Designing a nanobody against ribosomal protein bL9

The target is large ribosomal subunit protein bL9 from Chromohalobacter salexigens: MDVILLDKIGKLGNLGDQVAVKAGYGRNYLVPYGLAVPATKENVAAFEAQRAELEAQAAERKAEAEARAAQLSEIELSLVAKAGDEGKLFGSIGPRDLADALTQAGLDVVKSEVRMPEGPIRKTGEYDITLQLHAEVTSSVRIVVVAE

The starting nanobody is: QVQLQESGGGLVQAGGSLRLSCAASGNISRINITGWYRQAPGKERELVASIYRGGSTNYADSVKGRFTISRDNAKNTVYLQMNSLKPEDTAVYYCAAGPLVFLRPPTLNPKDFNYWGQGTQVTVSS

Computed backbone of the complex, before any changes:
Amino acid sequence: MDVILLDKIGKLGNLGDQVAVKAGYGRNYLVPYGLAVPATKENVAAFEAQRAELEAQAAERKAEAEARAAQLSEIELSLVAKAGDEGKLFGSIGPRDLADALTQAGLDVVKSEVRMPEGPIRKTGEYDITLQLHAEVTSSVRIVVVAE
Amino acid sequence: QVQLQESGGGLVQAGGSLRLSCAASGNISRINITGWYRQAPGKERELVASIYRGGSTNYADSVKGRFTISRDNAKNTVYLQMNSLKPEDTAVYYCAAGPLVFLRPPTLNPKDFNYWGQGTQVTVSS
């Protein structure tokens, strides 16, 4: 199916691009999430009438993510967890735990924004955690895990 | 590098109200939790209330429903509104702050806070 992108979508394209996508991807993800509309004649005309506003909204979302990234460098986050010998945690610290901790520290971070490609934290120590705040905005936050 | 200044203490009759303020200055980016402690004569300091930068609060059972902790981010100030005061609320009240975030809400100990104010006296007369 052909769709008009309402925002930049990774490598698929930019705001306003008409692209062919698999029907399931368009119908079950892009359209329901407000990321695209079907490229009908009516929707093409409606998009062109609203282009400046859509581009302004996309720029604002990116700027908001950039502002959030700047705040991360101003906050030092020390997490207290129960640990045994040699700093081994009794459990682990995953993306949800980090999102909750960052939110308590005044950053509204959700689980889906936290990237932990090496898996959850299992020991005390210092960690650089990647946050994907926007398609084009990535930040790193320093997390210090200390024993209770 | 963080300085805390309490104000708002004083003498009040039972049933009255007071509002304590804790103004923070210096490197406030290191403050993720702020708490109010109190110490009555001959007693150990006890946690009264705490608030995270993100707004989450906790209260001692003895003050729930009577005290409210809040924060004003623009002024870097944390408040303790104390209503329906009782003689047993008589104590020196201390503001404390620190960088720690607890994954589970444990009992917060005074050692968990890096910065302390000098205290403000609250006296509740019968």

At the start, the binder's CDR3 loop pairs with the target strand around Ser78 and Val80, CDR2 meets the helix end at target Gln104 and Ala105, and CDR1 reaches target Glu74 and Glu76. Numbering is sequential along each chain and follows no antibody scheme. All structures and binding outcomes here come from computation, not measurement.

1. Problem: What does p.Tyr52Ala/p.Val101Ile, in CDR2 and CDR3, do to the starting design? Solution: It comes out behind in the prediction. Binder Tyr52 rests on target Gln104, while binder Val101 nestles among target Leu77, Leu79, Ala101 and Gln104. The variant cannot be placed reliably, which could reflect the missing ring, a crowded pocket or both.

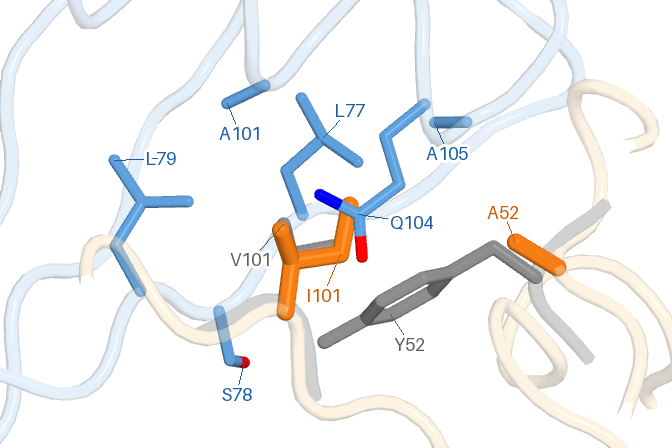
Mutations p.Tyr52Ala/p.Val101Ile near target Leu77, Leu79 and Gln104, with old side chains gray, new ones orange and target residues blue. Dashes in these pictures mark polar contacts in a single prediction; the description keeps to bonds found in a majority of the models.

2. Problem: How does p.Pro99Thr in CDR3 fare? Solution: It comes out ahead and becomes the running best. Either residue only grazes the target, but binder Leu103 gains a backbone hydrogen bond with target Val80, while binder Arg53 loses its bond to target Ala105. Removing proline may let the loop pair better with the strand.

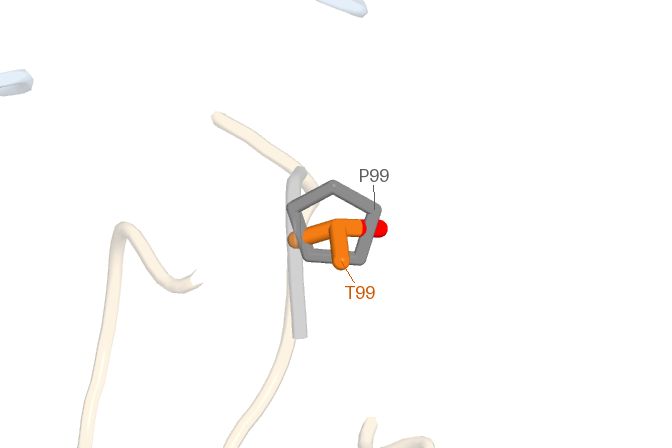
Mutation p.Pro99Thr, with no target residue near enough to draw.

3. Problem: What follows from p.Tyr52Trp/p.Val101Leu? Solution: The prediction puts it far behind the running best, with no dependable binding arrangement. Both side chains grow, possibly overfilling the spaces beside target Gln104 and the target's Leu77 and Leu79, though their effects cannot be separated.

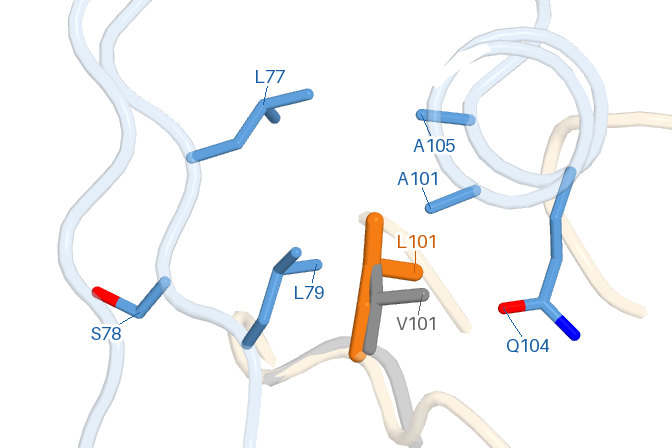
Mutation p.Val101Leu beside target Leu77, Leu79 and Ala101.

4. Problem: Where does p.Leu100Lys/p.Pro105Gly in CDR3 land? Solution: It lands ahead, and both mutations are carried forward. Binder Lys100 lies against target Val80 as leucine did, plausibly through its hydrocarbon stem. Binder position 105 makes no lasting contact either way, but neighboring Arg104 gains a hydrogen bond to the backbone of target Ser92, perhaps because glycine loosens the loop.

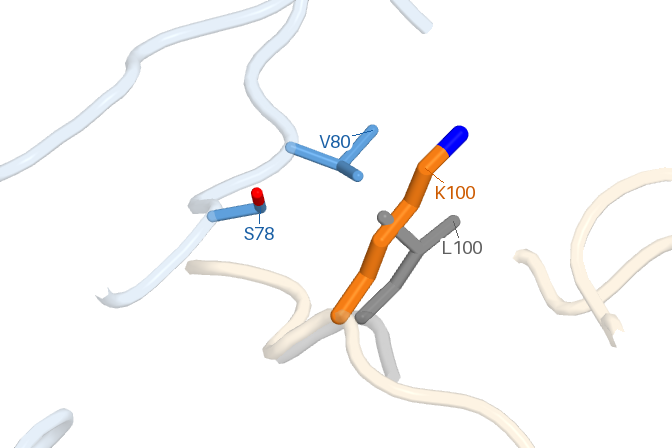
Mutation p.Leu100Lys beside target Ser78 and Val80.

5. Problem: What is the effect of p.Asn32Leu/p.Thr107Ile, in CDR1 and CDR3? Solution: It comes out about level, so the running best stands. Binder Leu32 keeps asparagine's contact with target Ala105, while position 107 stops brushing target Glu148. Binder Arg30 loses its salt bridge to target Glu76, and binder Val101 loses some packing, so the contacts do not explain the tie.

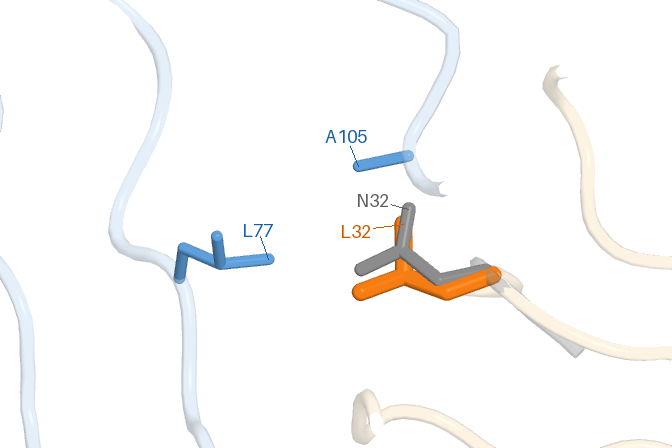
Mutation p.Asn32Leu near target Leu77 and Ala105.

6. Problem: How does the CDR3 charge reversal p.Arg104Glu compare? Solution: It falls behind in the prediction. The binder's arginine forms a salt bridge with target Asp97 and bonds to the backbone of target Ser92, whereas glutamate merely skims target Lys82. A negative charge probably sits poorly near the aspartate.

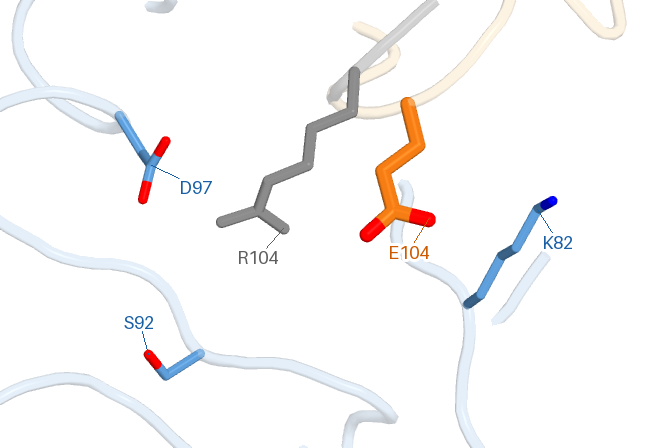
Mutation p.Arg104Glu with target Lys82, Ser92 and Asp97.

7. Problem: What happens with p.Gly54Leu in CDR2? Solution: This step ends far behind. Binder Gly54 bonds backbone to backbone with target Gln104, and with leucine no convincing complex emerges. A bulky nonpolar group may suit this close approach to the helix end poorly.

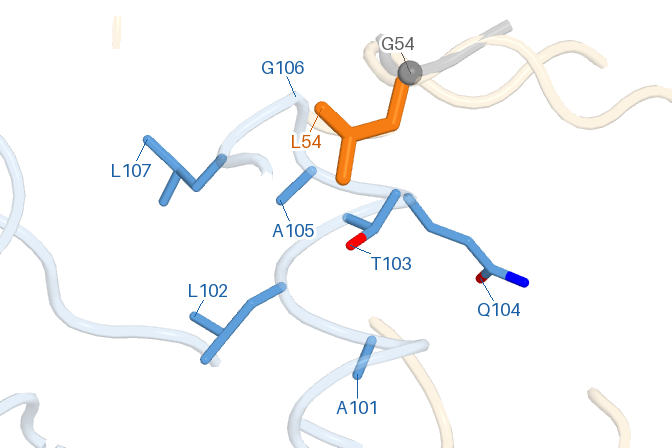
Mutation p.Gly54Leu laid onto the earlier design's pose, near target Thr103, Gln104 and Ala105.

8. Problem: What does p.Lys100Pro/p.Val101Ala do in CDR3? Solution: It comes out far behind. The binder shifts to a different pose: its position 100 leaves target Val80, and its position 101 trades the pocket and backbone bonds to target Ser78 and Val80 for glancing contact with target Gln50, Leu54 and Gln57. Proline may distort the strand pairing, and alanine may underfill the pocket.

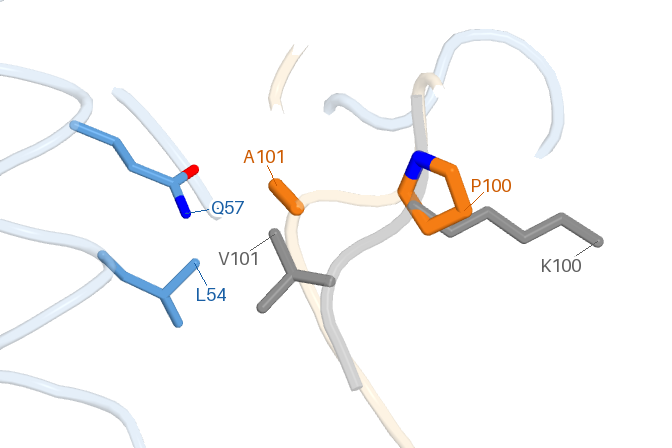
Mutations p.Lys100Pro/p.Val101Ala, with the old binder laid onto the new pose near target Leu54 and Gln57.

9. Problem: How does p.Ser56Ala/p.Val101Lys, in CDR2 and CDR3, turn out? Solution: The variant trails far behind and has no reliable placement. Binder Ser56 only grazes target Gln104, so the likelier cause is a charge entering valine's nonpolar pocket.

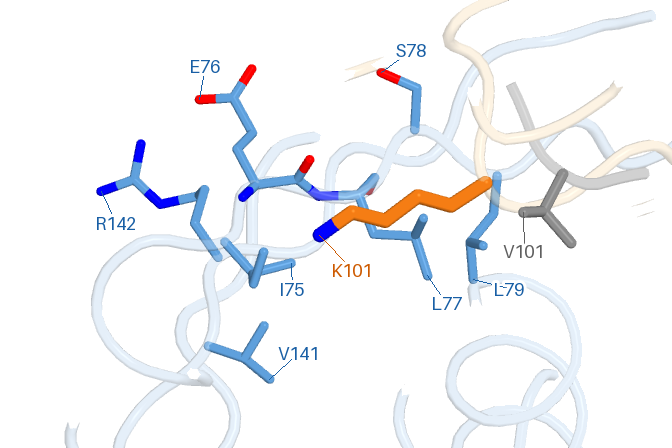
Mutation p.Val101Lys laid onto the earlier design's pose, near target Glu76, Leu77 and Leu79.

10. Problem: What comes of p.Leu103Arg/p.Thr107Asp in CDR3? Solution: The prediction leaves it far behind, with the binding position uncertain. Binder Leu103 covers target Leu79 and Ile93, a greasy surface that probably disfavors arginine. The new aspartate might also repel target Glu148, which threonine lightly touches.

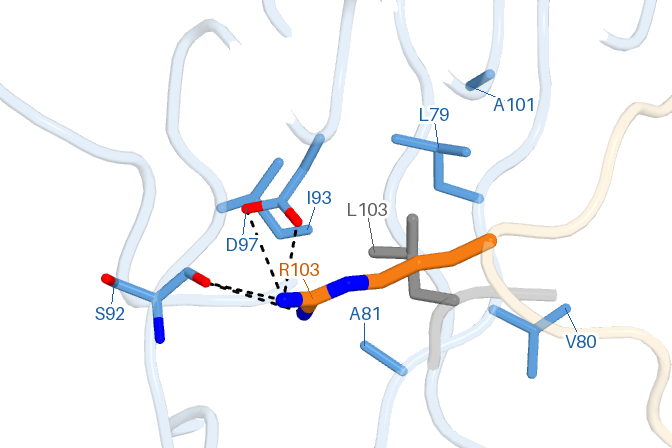
Mutation p.Leu103Arg near target Leu79, Ile93 and Asp97.

11. Problem: Where does p.Val101Met/p.Arg104Thr in CDR3 finish? Solution: It finishes far behind, without a trustworthy pose. Methionine may be too long for the pocket at target Leu77 and Leu79, and threonine cannot replace arginine's salt bridge to target Asp97. Either could contribute.

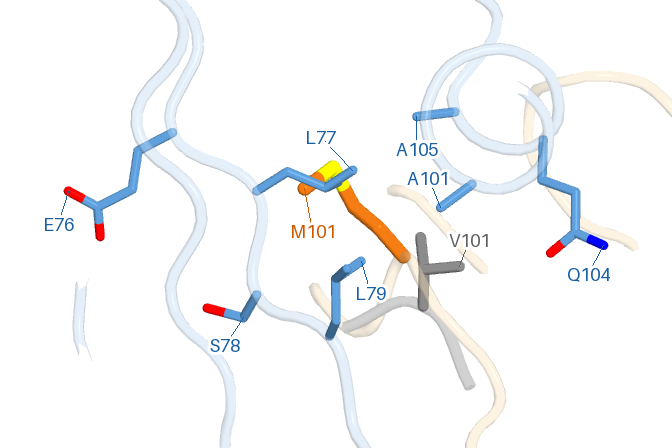
Mutation p.Val101Met laid onto the earlier design's pose, beside target Leu77, Leu79 and Ala101.

12. Problem: How does p.Gly54Ile/p.Phe102Trp, in CDR2 and CDR3, perform? Solution: It drops far behind, and no clear complex is predicted. Binder Gly54 lies against target Gln104, and binder Phe102 against target Val80. Isoleucine may repeat leucine's difficulty in step 7, though the larger ring could also matter.

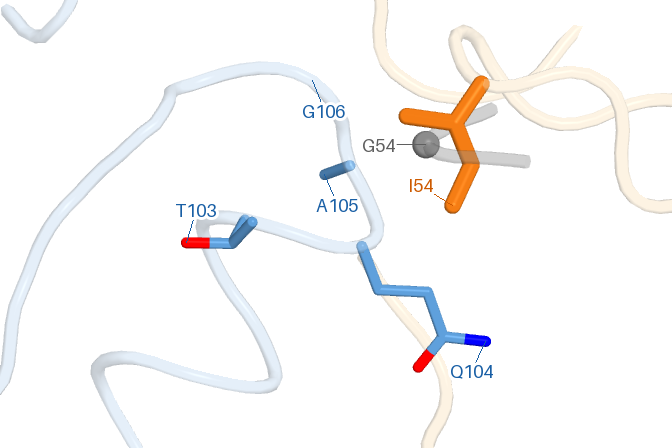
Mutation p.Gly54Ile near target Thr103, Gln104 and Gly106.

13. Problem: What results from p.Arg53Asp/p.Arg104Asn, in CDR2 and CDR3? Solution: The pair comes out far behind, with no settled pose. Binder Arg53 lies over target Ala105 and Gly106, where carbonyls at the helix end may repel aspartate. Replacing binder Arg104 also removes the charge that pairs with target Asp97.

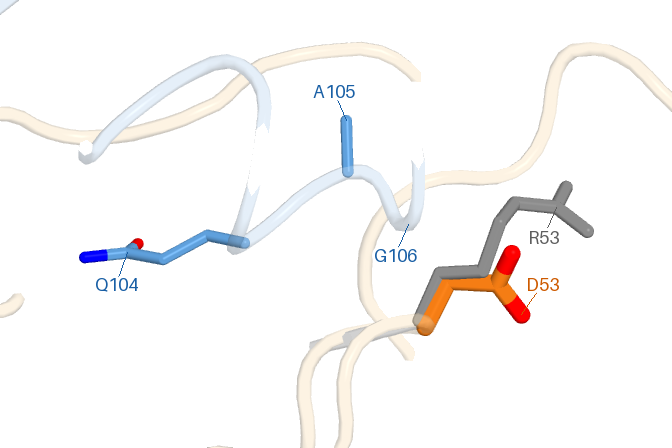
Mutation p.Arg53Asp beside target Gln104, Ala105 and Gly106.

14. Problem: What happens with p.Gly54Asn/p.Pro106Val, in CDR2 and CDR3? Solution: It moves far ahead in the prediction and becomes the running best. Binder Asn54 keeps the backbone bond with target Gln104 and adds packing there and on target Thr103. Asparagine tolerates glycine-like backbone angles better than leucine or isoleucine, which may explain its fit. Binder Val106 meets target Val80, Ala81 and Glu148, where proline had no lasting contact. Binder Arg53 and Gly105 gain hydrogen bonds to target Ala105 and Lys82 respectively, although binder Arg30 and Arg104 lose their links to target Glu76 and Ser92. Neither mutation can be credited alone.

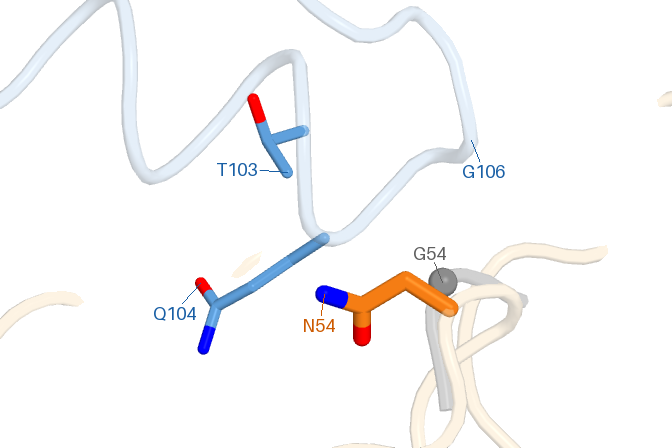
Mutation p.Gly54Asn near target Thr103, Gln104 and Gly106.

15. Problem: How does p.Asn54Pro/p.Arg104Gly compare? Solution: It falls far behind the running best. Binder Pro54 still touches target Gln104 but leaves target Thr103, and both it and binder Arg53 lose their backbone bonds with that glutamine. Binder Arg104 already lacks a stable contact, so proline, which is rigid and has no amide hydrogen, is the likelier cause.

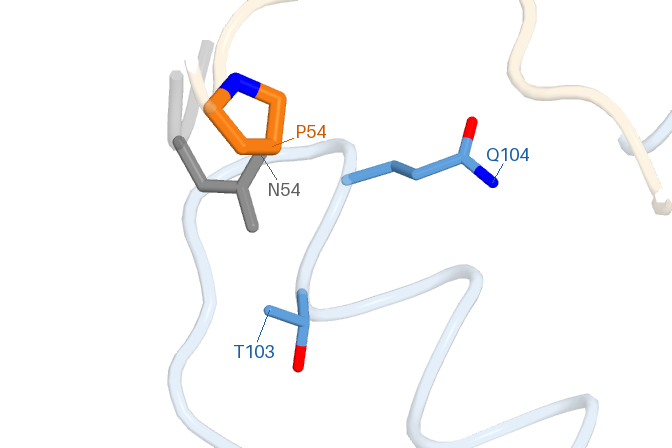
Mutation p.Asn54Pro beside target Thr103 and Gln104.

16. Problem: What does p.Tyr52Gln/p.Phe102Trp do? Solution: It comes out far behind in the prediction. Binder Gln52 replaces ring packing on target Gln104 with a hydrogen bond, while binder Trp102 stays on target Val80. Binder Arg53 loses its backbone bond with target Gln104 and its contact with target Gly106, and binder Asn54 leaves target Thr103. Tyrosine may brace CDR2, though tryptophan could share the blame.

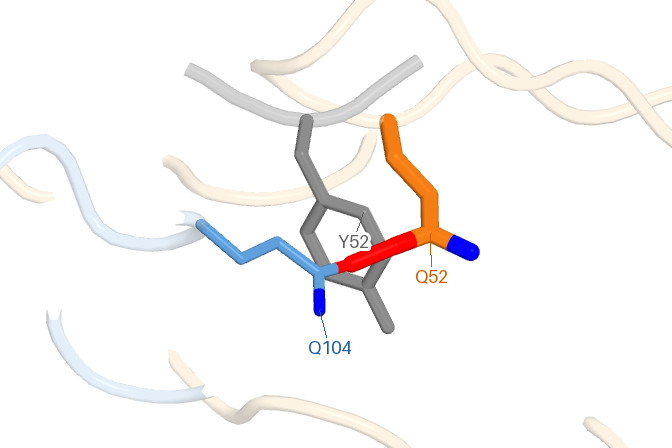
Mutation p.Tyr52Gln beside target Gln104.

The overall best is the step 14 design, which carries p.Gly54Asn/p.Pro99Thr/p.Leu100Lys/p.Pro105Gly/p.Pro106Val and comes out far ahead of the start, with a confidently predicted interface: QVQLQESGGGLVQAGGSLRLSCAASGNISRINITGWYRQAPGKERELVASIYRNGSTNYADSVKGRFTISRDNAKNTVYLQMNSLKPEDTAVYYCAAGTKVFLRGVTLNPKDFNYWGQGTQVTVSS

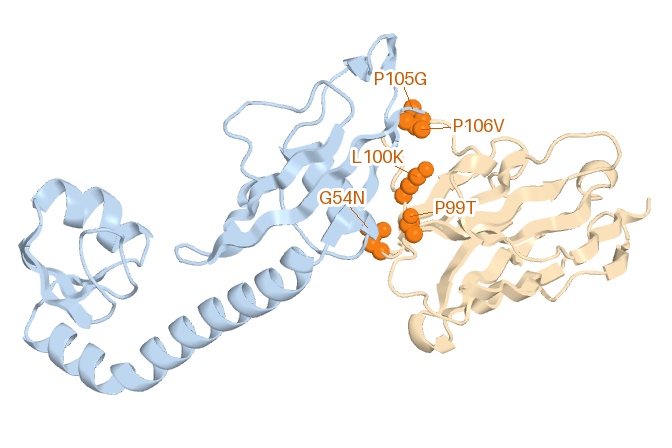
The final complex, with the target pale blue, the binder pale orange and side chains that differ from the start as orange spheres.

The predictions favor a CDR3 whose backbone pairs with target Ser78 and Val80 and whose nonpolar side chains cover the surface nearby. Binder Val101 fills the pocket at target Leu77, Leu79 and Ala101, and binder Leu103 reaches target Ile93. Binder Lys100, Phe102 and Val106 gather around target Val80, and binder Thr107 hydrogen-bonds to target Glu148. Designs without the original prolines at binder positions 99, 105 and 106 are favored, though only the first change is tested alone.

At the target's helix end, the predictions favor the binder's aromatic Tyr52, long cationic Arg53 and compact polar Asn54. They disfavor leucine at binder position 54 and glutamate at 104. On the weaker evidence of paired mutations, they also disfavor isoleucine or proline at 54, aspartate at 53, arginine at 103, and every replacement tried for Tyr52 or Val101.